# A nanobody against a Tessaracoccus heavy metal-binding domain protein

The starting design is a 119-residue nanobody that lies across a helix and neighbouring strands of its target, a heavy metal-binding domain-containing protein from Tessaracoccus.

Target: MTVPHPGPPAGPGPLPRPRPRPISPQPQRDIEPRRPSFVSYPVTVATTEFIPGREVVAVIGMVMGVATRPGDLAHNPEMAFIATAARQDAVGAMVLQAREAGADAVVGVRFDSGKLSEAVTELMAYGTAVRLRPL

Starting nanobody: QVQLVESGGGLVQAGGSLRLSCAASGIISSINNMGWYRQAPGKERELVAGIFVFSGNTYYADSVKGRFTISRDNAKNTVYLQMNSLKPEDTAVYYCAAFVFTSSAKFYWGQGTQVTVSS

Computed backbone of the complex, before any changes:
């Protein structure tokens, strides 16, 4: 598994630089914006068409998952977290669909988004559910 | 179909607390997101808080962050909004919402519950 990396699994979540966790927390005004973190799923999910060390032996079909997020995030200091978390949840819903179909993995994962209303953005993850065998 | 029933609204003095509940029923296995919105007279409905059902991650409007907490009880299919340090500008009708994706994307809304914060 080389190229879709999300960065190395070292330190999932925390920043790499030596930043102490709140030096002087004051709950009413000092809530730090959360940062997106790596999420693992119950089946392998990849943007590539291949899984190293495994052979695709069947295509089950297309799978997709949807989540929503607020439509206007420009004034929210957690904008990056909310946008990322919504896409991670869409992938989660897609993975559950793939599991129910008996998939070992979802490959070729892509995203699409659209406006449901001024207040709501729809986010879709989709990919190809496959069966694998080891080699 | 999903039905949402809110409860817990009322009148409270500034600085006080309320806890809203939203019970979901019907075909709830397809719910992707749940959240709370509010609408004050003469204003558009705005996000208050939401929760992603798969991950459990929460999010908030900036105006309520640190004061409000959304949570979900999966066993009861109920979402809560704990509202602390209430201000008069929090006065609104609060609506529970659920986003469902099956053959089409749809939001379901509850009937709303009034929250009034007196100064």
């Amino acid at each position: 598994m080389t190229v879709p990396h999300p960065g190395p699994p070292a330190g999932p979540g925390p920043l790499p630089r030596p930043r102490p966790r709140p030096i002087s927390p004051q709950p009413q005004r000092d809530i730090e914006p959360r940062r997106p973190s790596f999420v693992s799923y119950p089946v392998t999910v990849a943007t590539t068409e291949f899984i190293p060390g495994r052979e695709v032996v069947a295509v089950i079909g297309m799978v997709m998952g949807v989540a929503t997020r607020p439509g206007d995030l420009a004034h929210n200091p957690e904008m990056a977290f909310i946008a990322t978390a919504a896409r991670q949840d869409a992938v989660g819903a897609m993975v559950l669909q793939a599991r129910e179909a008996g998939a070992d993995a979802v490959v070729g994962v892509r995203f699409d988004s659209g406006k449901l209303s001024e207040a709501v953005t729809e986010l879709m993850a989709y990919g190809t559910a496959v069966r694998l065998r080891p080699l | 179909q999903v039905q949402l029933v809110e409860s817990g609204g009322g009148l409270v003095q500034a600085g006080g607390s309320l806890r809203l509940s939203c019970a979901a029923s019907g075909i709830i296995s397809s719910i992707n997101n749940m959240g709370w919105y509010r609408q004050a007279p003469g204003k558009e409905r705005e996000l208050v808080a939401g929760i992603f059902v798969f991950s459990g991650n929460t999010y908030y409007a900036d105006s309520v962050k640190g004061r409000f907490t959304i949570s979900r009880d999966n066993a009861k299919n109920t979402v809560y909004l704990q509202m602390n340090s209430l201000k008069p500008e929090d006065t609104a009708v609060y609506y529970c919402a659920a986003f469902v994706f099956t053959s089409s994307a749809k939001f379901y809304w509850g009937q709303g519950t009034q929250v009034t914060v007196s100064s």

Each chain is numbered sequentially, without an antibody scheme. The binder's CDR2 covers the target helix around D89, while CDR1 and CDR3 meet the strand around V66 and T68. Every structure here, and every gain, loss or neutral effect, is a computational estimate rather than a measurement. Each mutant changes the binder and is compared with the baseline, the best design so far.

## Mutant 1

Relative to the baseline, N32Y/F52V/Y59N/F99L is predicted to strongly disfavor complex formation. No reliable pose emerges. Binder N32 loses the amide that may make its hydrogen bond to the target's V66 backbone, and three contacting rings give way to smaller groups, so the cause cannot be singled out.

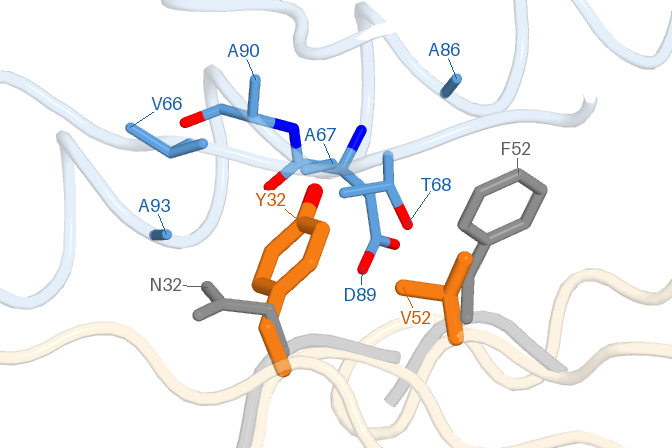
N32Y and F52V laid onto the earlier pose near V66 and D89, with old side chains gray, new ones orange and target residues blue. Here and below, any dashes link polar atoms that lie close in one sampled model; a bond that most other predictions lack is treated as absent in the text.

## Mutant 2

Per the model, F52L/S55Y/A105Y/F107Y probably impairs recognition severely, leaving the placement uncertain. In the baseline, binder F52 rests on the target helix, S55 hydrogen-bonds to target D89, F107 touches target V120 and A105 has no steady partner. Lost packing and crowding by the new tyrosines are both plausible.

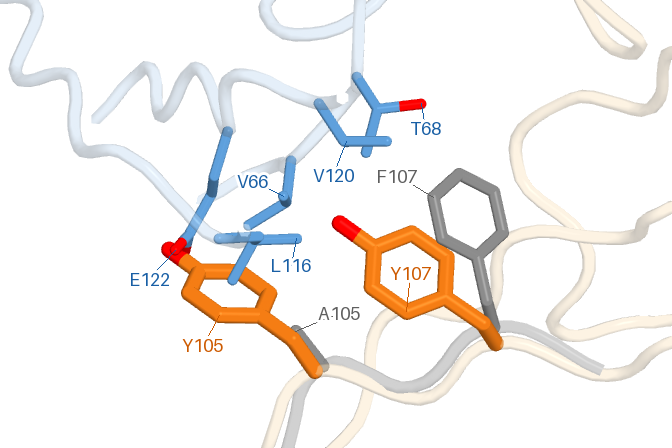
F107Y and A105Y laid onto the earlier pose beside target V66, L116 and V120.

## Mutant 3

In the N33K/F54L mutant, predicted binding is much weaker than in the baseline, with no dependable pose. CDR1's N33 hydrogen-bonds to the target's T68 backbone, a link a long lysine may not reproduce. Leucine may also cover target Y41, G92 and L96 less well than the F54 ring.

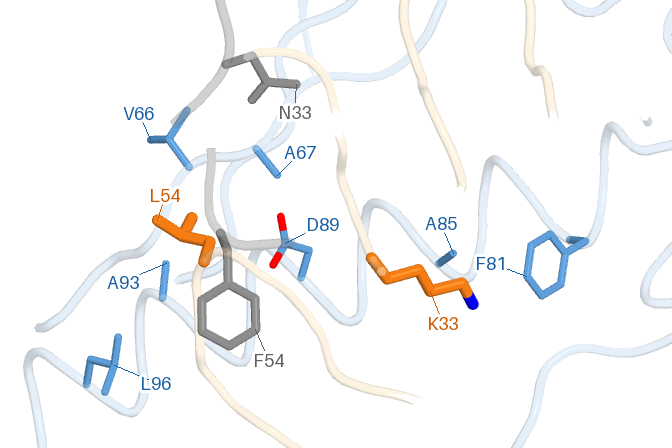
F54L and N33K with target V66, D89 and L96.

## Mutant 4

N33L/F52S/F101L/S103R seems, by calculation, to disfavor the complex heavily, and no clear arrangement results. Leucine lacks the polar amide of binder N33, serine strips the ring from position 52, and the side chain resting on target V66 shrinks at 101. Binder S103 has no steady contact to lose.

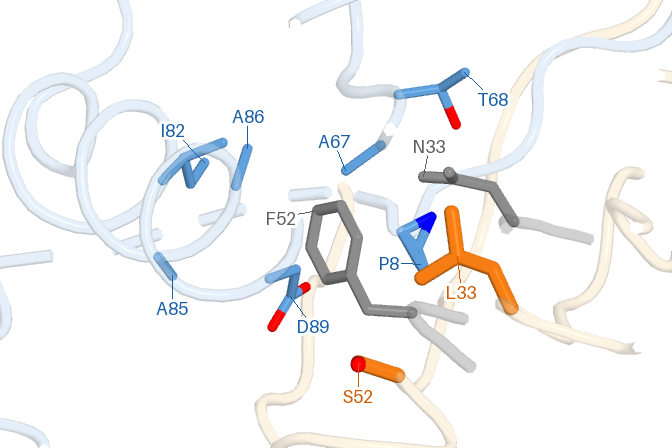
F52S and N33L with target T68, A85, A86 and D89.

## Mutant 5

According to the model, S55R probably impairs recognition, and the pose becomes uncertain. CDR2's S55 hydrogen-bonds to target D89 through both backbone and side chain. Arginine complements the aspartate's charge but is probably too long for this close approach.

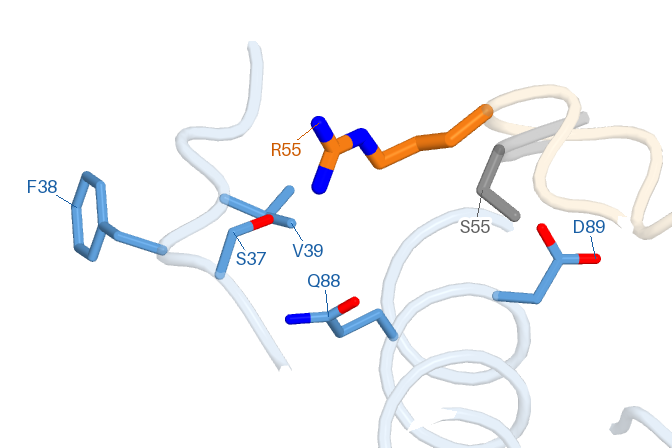
S55R near target V39, Q88 and D89.

## Mutant 6

With F52N/F54L/S55V/F99R, computed binding is far weaker than in the baseline, and the binder finds no settled position. CDR2 gives up two rings and a hydroxyl along the helix. CDR3 brings a charge to where F99 meets target V66, A67, T68 and L116, a largely nonpolar patch unlikely to compensate it.

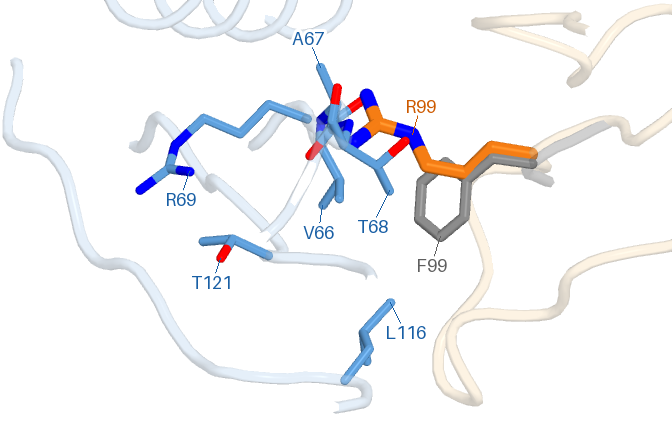
F99R laid onto the earlier pose among target V66, T68 and L116.

## Mutant 7

Against the baseline, V53R/F99L is predicted to favor complex formation, and both changes are kept. Binder R53 retains the backbone hydrogen bond to target D89. L99 still covers target V66, A67 and T68 but releases L116, which binder F107 picks up. Framework Y37 gains target A119 and V120, while binder S55 loses a hydrogen bond to D89 and K65 its packing on target E78. The smaller leucine may let neighbours settle closer, though neither change is tested alone.

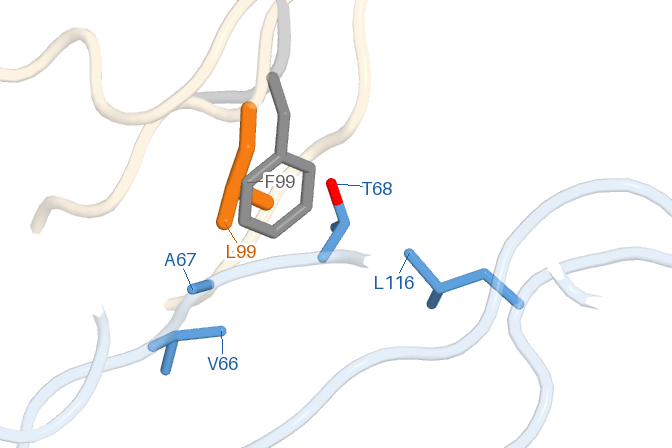
F99L beside target V66, A67, T68 and L116.

## Mutant 8

The model suggests that R53Y/Y59W/F101H/F107E greatly impairs recognition, and it offers no trustworthy pose. Glutamate replaces a binder ring lying on target T68, L116 and V120, probably a poor site for charge. The bulkier W59 by target P70 and I82, the more polar H101 by M64 and V66, or Y53 may also contribute.

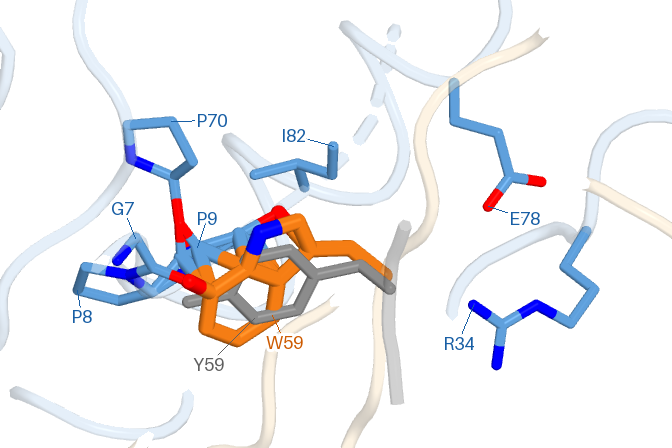
Y59W near target P70, E78 and I82.

## Mutant 9

In the F52K mutant, modelled binding is weaker than in the baseline. The binder adopts a different pose, in which K52 forms a salt bridge with target D89 but lacks the ring's contacts with A85 and A86. The ion pair apparently cannot repay the lost nonpolar packing.

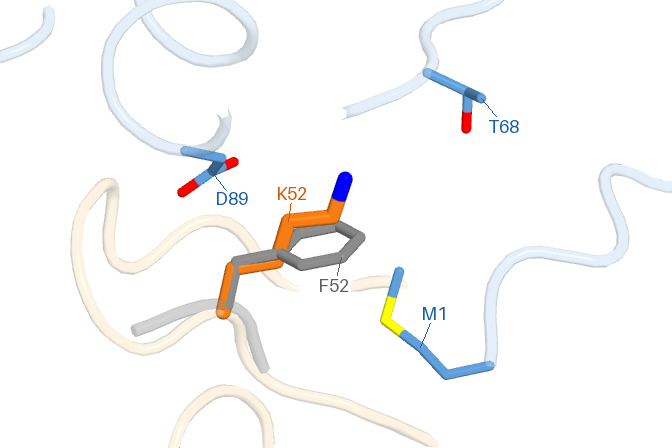
F52K with target T68 and D89, the old binder laid onto the new pose.

## Mutant 10

N33R/F52Y is expected to disfavor complex formation sharply, and its placement is unresolved. Binder N33 now fits closely against target T68, bonding to both backbone and side chain, and arginine may be too large there. Y52 keeps a ring and adds a hydroxyl, but its own effect cannot be separated here.

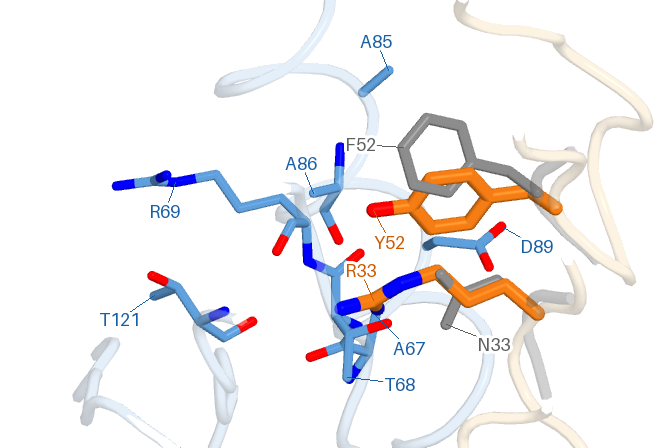
F52Y and N33R laid onto the earlier pose near target T68, A86 and D89.

## Mutant 11

Per the model, N33F/F52Y/S55K/Y59R probably damages recognition badly, with no credible pose. Phenylalanine cannot make the side-chain hydrogen bonds of binder N33. Long cations also replace S55, which only grazes target D89, and Y59, which lies on target P70 and I82.

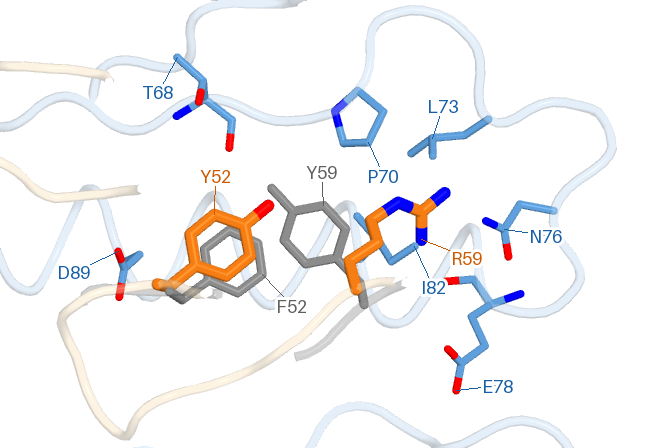
F52Y and Y59R laid onto the earlier pose near target T68, P70 and I82.

## Mutant 12

For F52M/R53E, predicted binding is much weaker than in the baseline, and no firm pose is found. Flexible methionine may cover target A85 and A86 less well than a flat ring. Binder E53 could also be repelled by target D89, to which its backbone would need to bond.

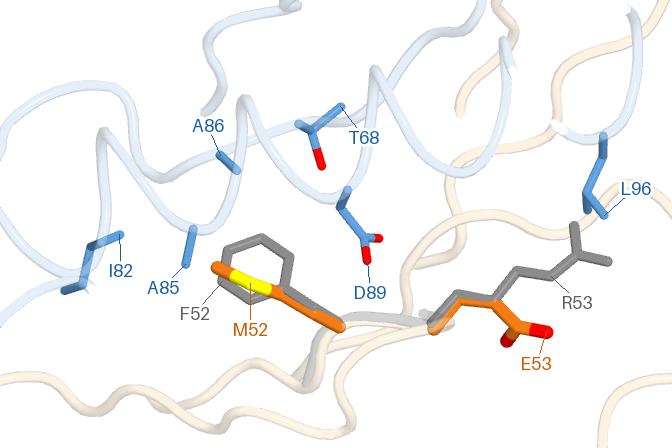
F52M and R53E laid onto the earlier pose near target A85, A86 and D89.

## Mutant 13

F52H seems, in the calculation, to disfavor the complex strongly, leaving no convincing pose. As a lone change it is informative: the smaller, more polar imidazole apparently cannot replace a benzene ring against target A85 and A86.

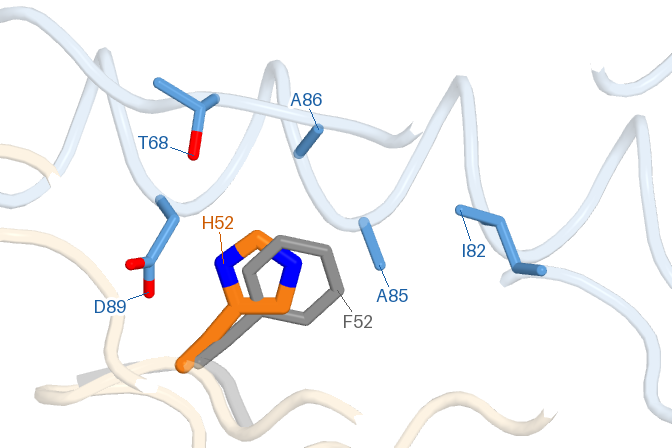
F52H laid onto the earlier pose beside target A85, A86 and D89.

## Mutant 14

According to the model, R53S/L99F probably leaves recognition about intact, so the baseline stands. The pose shifts: binder F99 regains target L116 and S55 its hydrogen bond to D89, while the contacts Y37 and F107 gained in mutant 7 disappear. These exchanges may cancel. Binder S53 keeps the backbone bond to D89, which evidently does not require arginine.

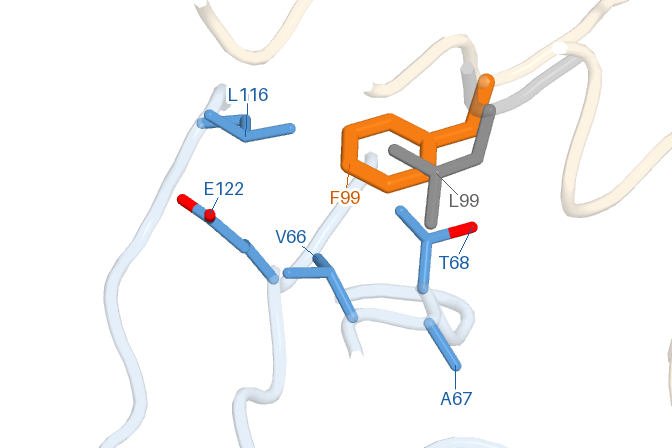
L99F beside target V66, T68 and L116.

## Mutant 15

In the F101Q mutant, computed binding is stronger than in the baseline, and the change is carried forward. CDR3's F101 simply rests on target M64 and V66, whereas glutamine hydrogen-bonds to both backbones and lies against G65 and V66. Satisfying the strand's exposed polar groups probably explains the gain, despite a new approach of like charges, binder E44 and target E118.

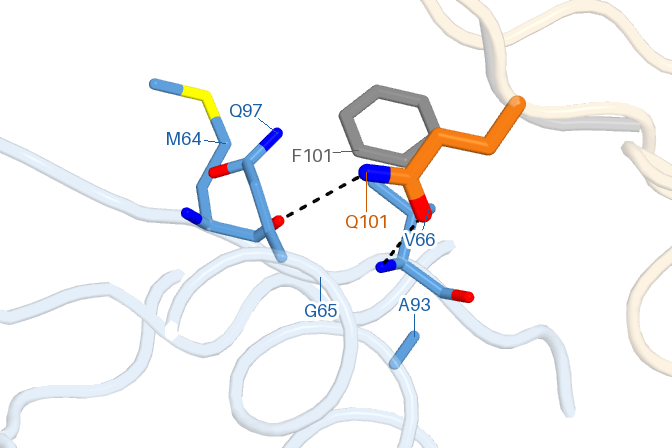
F101Q along target M64, G65 and V66.

## Mutant 16

Relative to the baseline, F52Y/S55T/S104G/A105M is predicted to favor complex formation, and all four changes are kept. Binder Y52 preserves the helix packing and adds a hydrogen bond to the target's T68 backbone. T55 bonds to target D89 through side chain as well as backbone, and touches V39 and Q88. M105 extends from target V66 to L116 and E122, while G104 has no steady partner.

Elsewhere, binder N57 gains target A85, and E44 no longer approaches target E118. No one change can take the credit, but tyrosine is evidently tolerated at 52, which casts suspicion on the other changes in mutants 10 and 11.

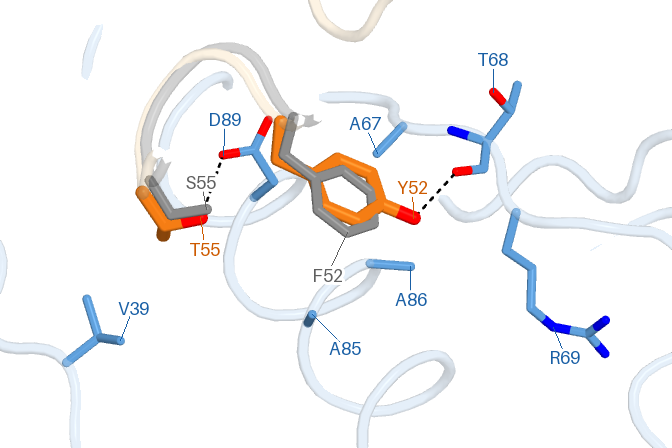
F52Y and S55T with target V39, T68, A85 and D89.

## Mutant 17

The model indicates that F54W/T58S/Y59G/F107I greatly impairs recognition, with no well-defined pose. Glycine removes the binder's cover over target P70 and I82, and isoleucine replaces the ring on T68, L116 and V120. Tryptophan may crowd target G92 and A93. Serine at 58 could in principle keep the backbone bond to target R34.

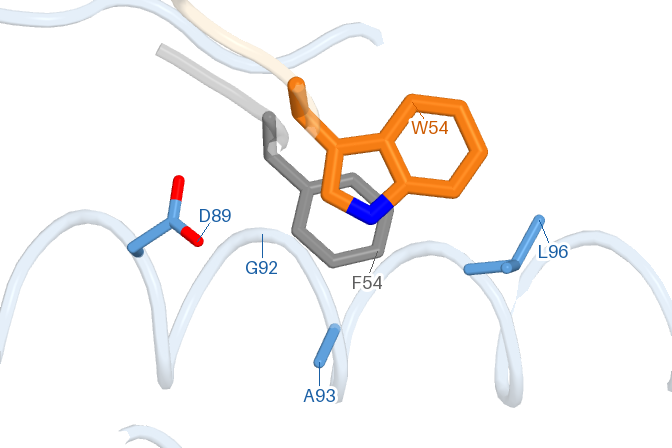
F54W laid onto the earlier pose beside target D89, G92, A93 and L96.

## What the predictions favor

The best design is mutant 16, which carries F52Y/R53 in place of the original F52/V53, together with S55T/F99L/F101Q/S104G/A105M. Its interface is modelled with confidence, and it is predicted to bind far better than the start.

Final nanobody: QVQLVESGGGLVQAGGSLRLSCAASGIISSINNMGWYRQAPGKERELVAGIYRFTGNTYYADSVKGRFTISRDNAKNTVYLQMNSLKPEDTAVYYCAALVQTSGMKFYWGQGTQVTVSS

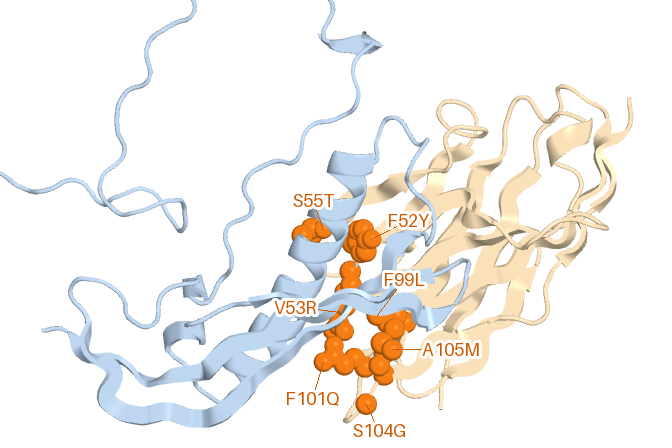
The final complex, with the target pale blue, the binder pale orange and side chains that differ from the start as orange spheres.

On the target helix, the predictions favor phenylalanine or tyrosine at binder position 52, over A85 and A86. Target D89 is best met by the backbone of binder residues 53 to 55, with serine or threonine at 55. Along the target's M64 to T68 strand, they favor neutral hydrogen-bonding groups: glutamine at 101 and the original asparagines at 32 and 33. Nonpolar side chains suit the adjacent V66, L116 and V120 surface, with leucine or phenylalanine at 99, methionine at 105 and phenylalanine at 107.

The clearest things to avoid are lysine or histidine at 52 and arginine at 55, even though acidic D89 is close by. Every mutant that replaces binder N33, F54, Y59 or F107 also fares much worse, but always alongside other changes, so keeping those residues is prudent rather than proven necessary.